The target is a nonstructural protein from Microvirus: MILGIYSIRDKKTGYLTPTVDQNDAAAKRNFEHAMMQESNLLFSHPEDYALYRIGDFNSDTGFIVPRDPELIIDGFGYGRGDE

The starting antibody Fv, with VH and VL each numbered sequentially: VH: QVQLVQSGAEVKKPGSSVKVSCKASGGSIRNLIIGWVRQAPGQGLEWVGSVFVLRGSANYARKFQGRVTITADKSSNIAYMELTSLRFEDTAVYYCARYDLSPPPGGGGFSGYRMDVWGQGTTVTVSS VL: QSALTQPPSASGSPGQSVTISCTGTYNDVRDYEPVSWYQQHAGKVPKLMIFEDSKRASGVPDRFSGSKSGNTASLTVSGLQAEDEADYYCSSPGGLVFSMVFGGGTKLTVL

Predicted complex (target, then binder):
């Protein structure tokens, strides 16, 4: 099975530790859900984060295939003042 | 059961502003995402923006960026949409709706935005 | 670019089946992007019918069904009834958190 490798990009520091999810929709759901949690850093600074797909993981073979980072969903952009 | 009741119809001149309210009853808006959708006469549905009420963070459709502000007051249980620099083409019915992000019955499935509870709509007419 | 394309109209006789399509670009209806369908009778507010491509909202008759293949979602109304005459809109998530895109709508006429 081909799974997605995802990284949350902190627009101020870079890409965070990647995770694996079934597909883009599952990764989006997890990202959005994390933003709704008051204890999460994504909640405190939602405008600093975006979700990218950076590779594929084959769960049958263990192979990882890197991809050019693809923006899956952007966070909130309207509270920053730099746009 | 949450119900959304919107403020009454508005007649506005070009260049002015309108602020539409959306009051929730039967539940709190605190943990909700409230979206705004408009429909010009004879036209389709158009997403305007949404607010994640707990954080107070909002996103807007690109065409409204800079003219729209979507907010919420958790204590009064009211969400607001303000649209400034009104034009004739802003004449529309403006709906608020809550997003339902709950898992469907039987579990499984993907995160999907769905608007399950809608306000009755607010007609905004922009005329000279 | 963030457009969902629907036919502007569809029609059928009572008892027939009608399928309404909703086609995005690869950027709008990607693999696993959930599609929802809304029904709007003239002068009424929209009502959620289908979500996550094929799941019926509470109280929606099972003659309404949804499917998706590639970048095209479909709403099928079987056993058409007069009250099915309405506008139908598809929607999917946009490129910003909690953003949405609607299709242009399809007017369904029951002959």
């Amino acid at each position: 099975m081909i799974l997605g490798i995802y990284s949350i990009r902190d627009k101020k520091t870079g890409y965070l530790t990647p995770t694996v999810d079934q597909n883009d929709a599952a990764a989006k759901r997890n990202f959005e859900h994390a933003m709704m949690q008051e204890s999460n850093l994504l909640f405190s600074h939602p405008e600093d984060y975006a979700l990218y797909r950076i590779g594929d993981f084959n769960s049958d073979t263990g192979f990882i295939v890197p991809r050019d980072p693809e923006l899956i969903i952007d966070g909130f952009g309207y509270g920053r003042g730099d746009e | 059961q949450v119900q959304l009741v919107q403020s009454g119809a508005e007649v506005k001149k070009p260049g002015s502003s309108v602020k539409v309210s959306c009051k929730a009853s039967g539940g709190s808006i605190r943990n909700l995402i409230i979206g705004w959708v408009r429909q010009a006469p004879g036209q389709g549905l158009e997403w305007v923006g949404s607010v994640f009420v707990l954080r107070g963070s909002a996103n807007y459709a690109r065409k409204f960026q800079g003219r729209v502000t979507i907010t919420a007051d958790k204590s009064s249980n009211i969400a607001y949409m303000e649209l400034t620099s009104l034009r004739f083409e802003d004449t529309a019915v403006y709906y608020c709706a809550r997003y339902d992000l709950s898992p469907p019955p039987g579990g499984g499935g993907f995160s999907g935005y769905r608007m399950d509870v809608w306000g009755q709509g607010t007609t905004v007419t922009v005329s000279s | 670019q963030s457009a969902l394309t629907q036919p502007p109209s569809a029609s059928g006789s009572p008892g027939q089946s009608v399928t309404i399509s909703c086609t995005g670009t690869y950027n709008d209806v990607r693999d696993y992007e959930p599609v929802s369908w809304y029904q709007q009778h003239a002068g009424k507010v929209p009502k959620l019918m289908i979500f996550e491509d094929s799941k019926r909202a509470s109280g929606v008759p099972d003659r309404f069904s949804g499917s998706k293949s590639g970048n095209t979602a479909s709403l099928t109304v079987s056993g058409l009834q007069a009250e099915d005459e309405a506008d139908y809109y598809c929607s999917s998530p946009g490129g910003l958190v909690f953003s949405m895109v609607f299709g242009g709508g399809t007017k369904l006429t029951v002959l």

All structures and binding effects here are model predictions, and experiments might show something different.

## Mutant 1: CDR-L1

VL Y32→H/E33→I is expected to be a weaker binder than the starting design. VL Y32 only grazes target A25, but E33 forms a salt bridge with target K28, which isoleucine cannot make. That loss is a plausible cause, though the replacements come together and the mutant cannot be placed reliably on the target.

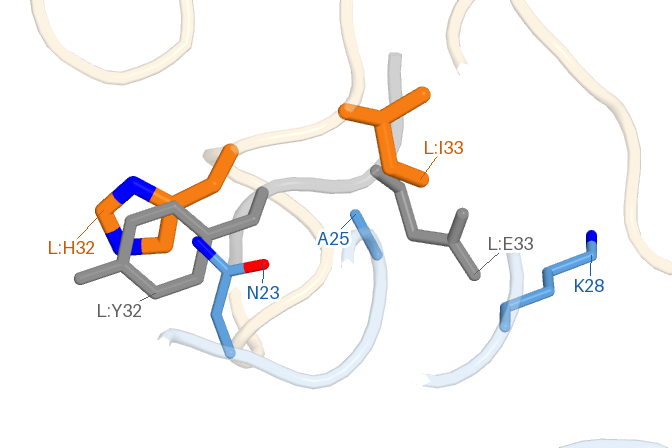
VL Y32→H/E33→I near target N23, A25 and K28, with old side chains gray, new ones orange and target residues blue. Each close-up shows one of several predicted models, with close polar atoms joined by dashes; the description keeps to bonds found in a majority of the models.

## Mutant 2: CDR-H2

With VH R55→I, predicted affinity decreases. The arginine hydrogen-bonds to the backbone of target F43 and S44 while lying against F43 and P46. No dependable binding mode emerges for isoleucine, which probably lacks the reach and certainly lacks the side-chain donors.

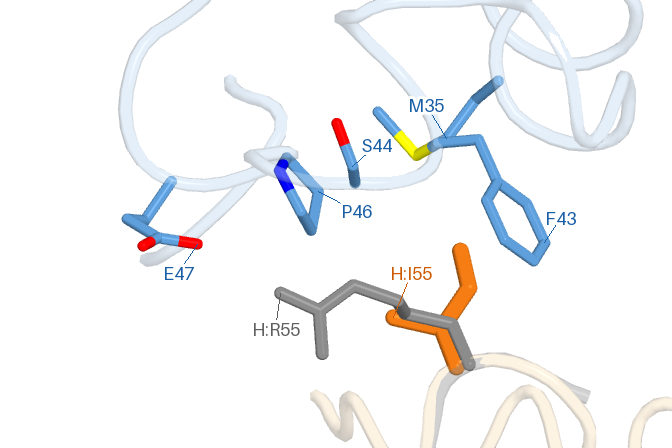
VH R55→I beside target F43, S44, P46 and E47.

## Mutant 3: CDR-H2 and CDR-L3

VH R55→I with VL L96→K/F98→K underperforms in silico, and its placement is uncertain. Besides removing the arginine's hydrogen bonds, it puts charges where VL L96 rests on target D74 and Y78, and VL F98 on target E32, M36 and F76. Since R55→I is unfavorable alone, the lysines' share is unclear.

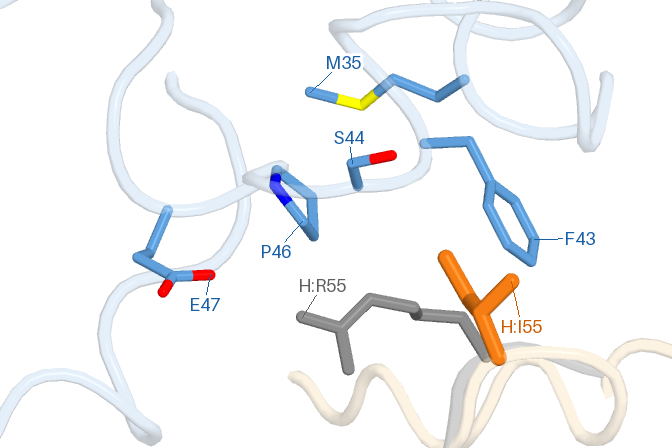
VH R55→I, laid onto the earlier design's pose, near target F43, S44 and P46.

## Mutant 4: CDR-H2 and CDR-H3

The modelled interface improves with VH N59→F/Y113→D, which becomes the running best. VH N59 had hydrogen-bonded to the backbone of target G75 and touched F76; the phenylalanine lies against target G77, where the absence of a side chain leaves room for a ring. VH D113 gives up the tyrosine's hydrogen bond and packing with target E32.

The binding mode also shifts. VH F110 meets target E32, VL R30 pairs with target D24, and the VL G94 backbone bonds to target K28, while VH S57, VH S111 and VL G95 lose contacts. The gain cannot be assigned to either replacement alone.

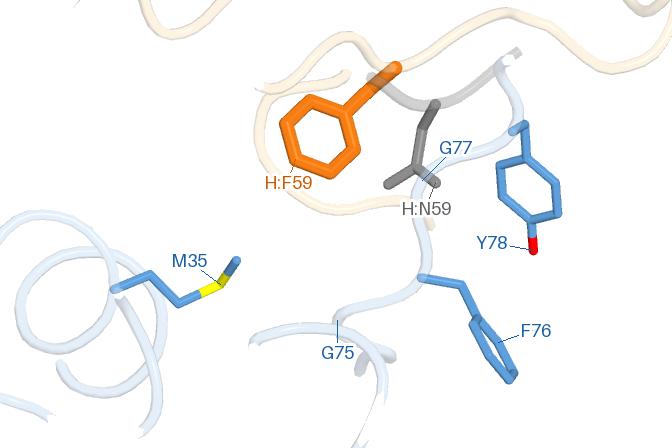
VH N59→F beside target M35 and G75 through Y78.

## Mutant 5: CDR-L3

VL P93→I/L96→F/V97→L is predicted to bind much more weakly than the running best. VL P93 and L96 make only glancing contacts, whereas V97 nestles against target M35 and I73. Larger side chains may crowd this patch, and losing proline may loosen the loop, but no reliable structure is available to check either idea.

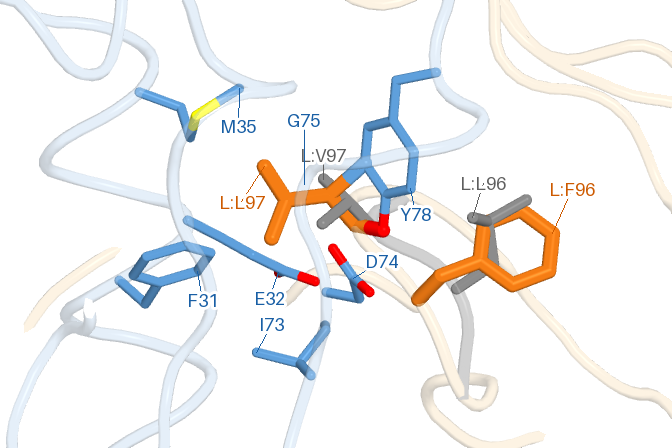
VL L96→F/V97→L near target F31, E32, M35, I73 and D74.

## Mutant 6: CDR-L1

VL Y32→H leaves predicted affinity essentially unchanged, and the running best stays. Histidine keeps the tyrosine's packing against target N23 and adds a hydrogen bond to it, while VL R30 loses salt bridges to target D24 and E70. This tolerance points toward E33→I as the trouble in mutant 1, although the binding mode has since moved.

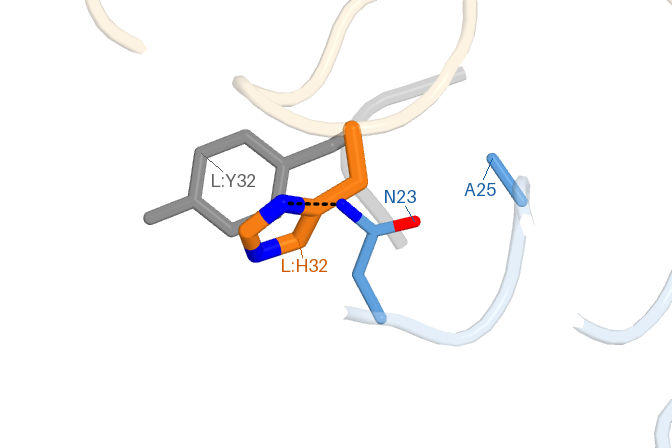
VL Y32→H beside target N23 and A25.

## Mutant 7: CDR-H2 and CDR-L3

The modelled interface deteriorates sharply with VH L54→Y/VL G94→S. In the running best, VH L54 fits against target E38 and F43, and the VL G94 backbone bonds to target K28. Tyrosine may be too bulky, or serine may disfavor a conformation that glycine allows; the mutant's placement is too uncertain to tell.

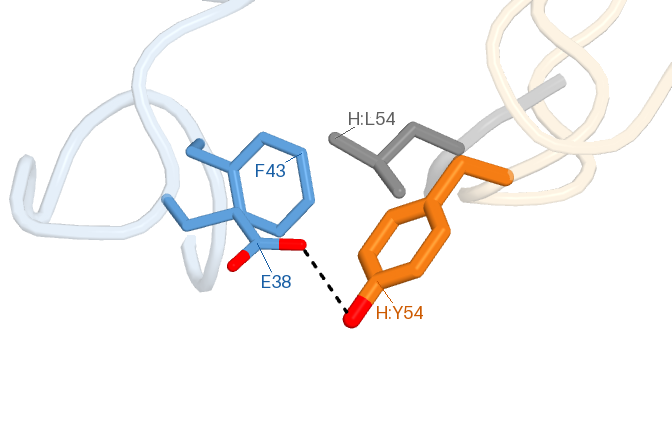
VH L54→Y beside target E38 and F43.

## Mutant 8: CDR-H3 and CDR-L3

VH P104→K/D113→Y with VL G95→E is expected to be a much stronger binder, and all three replacements are carried forward. VH K104 reaches target N30 with a hydrogen bond, where proline had no stable contact. The restored VH Y113 brushes target R29 and E32, removing a negative charge from the vicinity of that glutamate. VL E95, like the glycine, only skims target I72 and I73.

Target R29 also gains a salt bridge from VL E33 and packing from VL P93. Fuller engagement of this helix probably helps, but the three contributions are not separated.

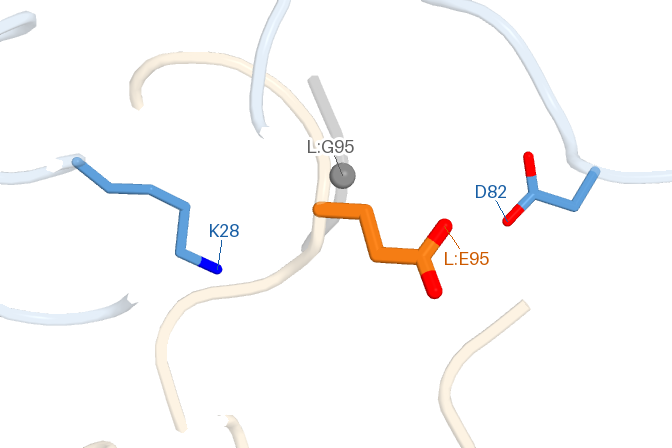
VL G95→E with target K28 and D82.

## Mutant 9: CDR-H3 and CDR-L1

Predicted affinity decreases steeply with VH G109→K/VL Y32→L. The lysine leans on target H33, which glycine hardly reached, but VL L32 loses the ring's contact with target N23, and the bond from VH K104 to target N30 disappears. The added packing apparently does not compensate, though either replacement could be responsible.

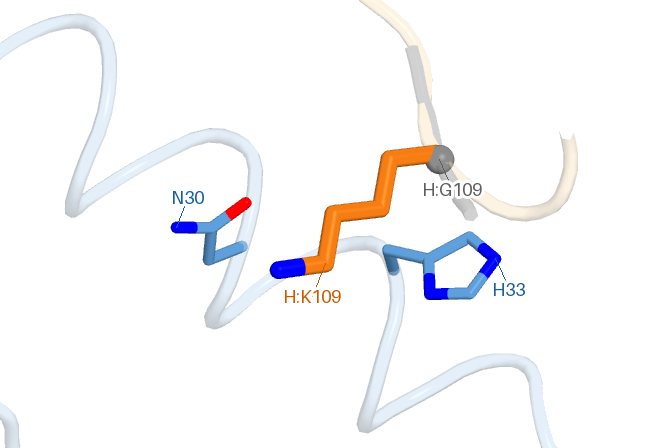
VH G109→K near target N30 and H33.

## Mutant 10: CDR-L3

VL V97→S is predicted to bind more weakly. Serine still touches target M35 and I73 and adds a hydrogen bond to the backbone of target D74, while VL F98 gains contact with target M35. The contacts alone do not explain the decline; perhaps a hydroxyl is a poor substitute for valine's methyl groups against these nonpolar residues.

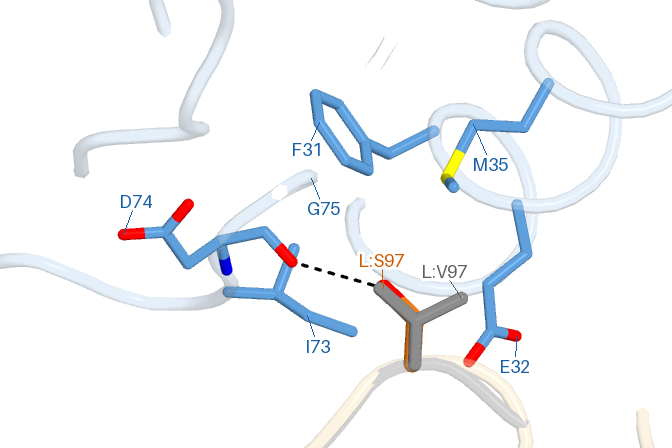
VL V97→S among target F31, M35, I73 and D74.

## Mutant 11: CDR-H3

VH Y113→S underperforms badly in silico. The tyrosine touches target R29 and E32 only lightly, and serine makes no lasting contact, but VH F110 also loses its packing against both residues. Y113 may therefore help position F110 in this design. That role would depend on context, since F110 reached target E32 with aspartate at 113 in mutant 4.

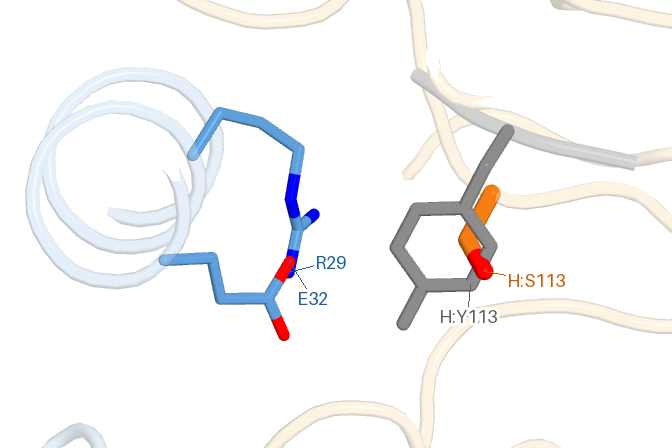
VH Y113→S beside target R29 and E32.

## Mutant 12: CDR-H3

VH F110→Q/Y113→H is expected to be a far weaker binder. The F110 ring covers target R29, E32, H33 and M36; glutamine offers only a backbone hydrogen bond to R29, while VH H113 bonds to target E32.

The binder shifts, gaining salt bridges from VH R30 to target E38 and VH R55 to target E83, but losing contacts that include VH K104 with target N30. The new polar pairs seem unable to replace broad aromatic packing.

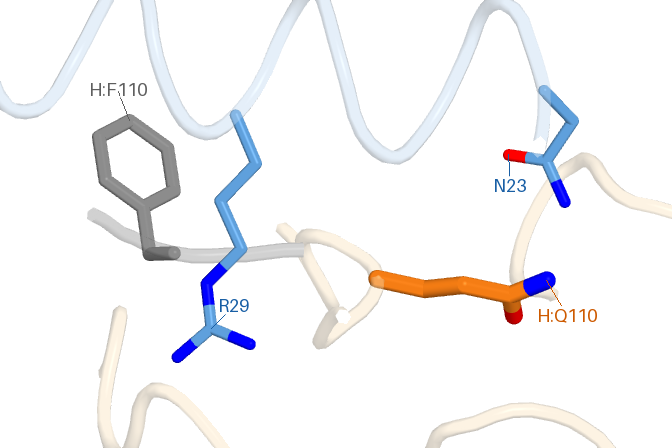
VH F110→Q, with the old binder laid onto the new pose, near target N23 and R29.

## Mutant 13: CDR-H2 and CDR-H3

With VH L54→R/F110→N, the modelled interface deteriorates markedly. VH R54 makes a salt bridge to target E38 and a hydrogen bond to the target M36 backbone, but gives up leucine's contact with target F43. VH N110 merely grazes target R29 and H33, and VH I33 loses target M36. Lost nonpolar packing is again the likely cost, though neither replacement is isolated.

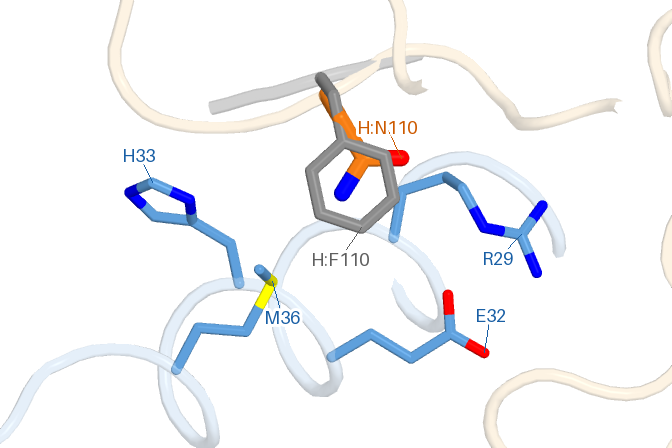
VH F110→N facing target R29, E32, H33 and M36.

## Mutant 14: The three VH loops

Predicted affinity decreases greatly for VH N31→K/F59→N/F110→K. Position 31 stays marginal to target M36. VH N59 trades the ring's packing against target M35 and G77 for faint contacts, VH K110 holds nothing steadily, and VH Y60 leaves target Y78. Gains elsewhere, including a salt bridge from VH R55 to target E47, apparently cannot offset the removal of both rings.

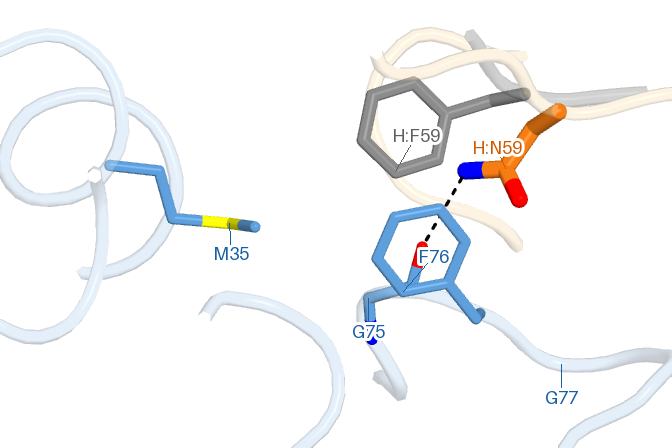
VH F59→N beside target M35, G75, F76 and G77.

## Mutant 15: CDR-H2

VH F59→Y outperforms the running best in silico and is kept. The ring retains target G77 and exchanges target M35 for F76. The VH A58 backbone now bonds to that of target Y78, and VH R55 pairs with target E47, while VL R30 loses its bridge to target E70. No hydrogen bond appears for the new hydroxyl, so the benefit may come from reseating CDR-H2.

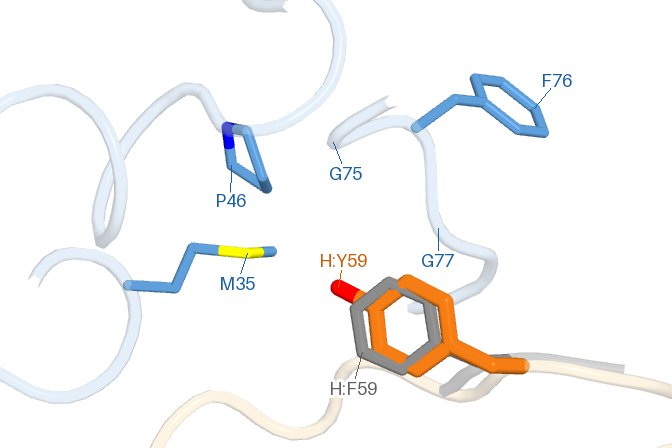
VH F59→Y beside target M35, P46, F76 and G77.

## What the target wants

The best design overall is mutant 15, which carries VH N59→Y/P104→K and VL G95→E and is predicted to bind much more tightly than the starting design: VH: QVQLVQSGAEVKKPGSSVKVSCKASGGSIRNLIIGWVRQAPGQGLEWVGSVFVLRGSAYYARKFQGRVTITADKSSNIAYMELTSLRFEDTAVYYCARYDLSPKPGGGGFSGYRMDVWGQGTTVTVSS VL: QSALTQPPSASGSPGQSVTISCTGTYNDVRDYEPVSWYQQHAGKVPKLMIFEDSKRASGVPDRFSGSKSGNTASLTVSGLQAEDEADYYCSSPGELVFSMVFGGGTKLTVL

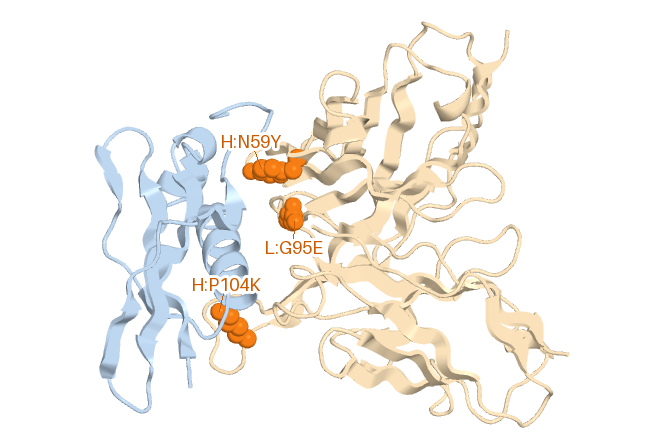
The final complex, with the target pale blue, the binder pale orange and side chains that differ from the start as orange spheres.

The predictions favor aromatic and nonpolar cover for the target helix running through R29, E32, H33 and M36. VH F110 spans these residues, apparently supported by VH Y113, and VH I33, F52 and L101 join VL F98 around target M36. VH L54 covers target F43, and the compact VL V97 suits target M35 and I73. Against target F76 and G77, they favor a ring at VH 59, with tyrosine ahead of phenylalanine.

Around this core, the favored designs supply matched polar partners: VH R55 for the backbone of target F43 and S44 and the charge of E47, VH K104 for target N30, and VL E33 for target K28 and R29. Either tyrosine or histidine serves at VL 32. VL D31 remains close to the like-charged target D24, and no mutant tests it.

The predictions argue against shrinking VH Y113 to serine, putting serine at VL 97 or isoleucine at VH 55. Every mutant with a polar residue at VH 110 also fares much worse, although each carries other replacements. Above all, they discourage trading established nonpolar packing for an extra hydrogen bond or salt bridge.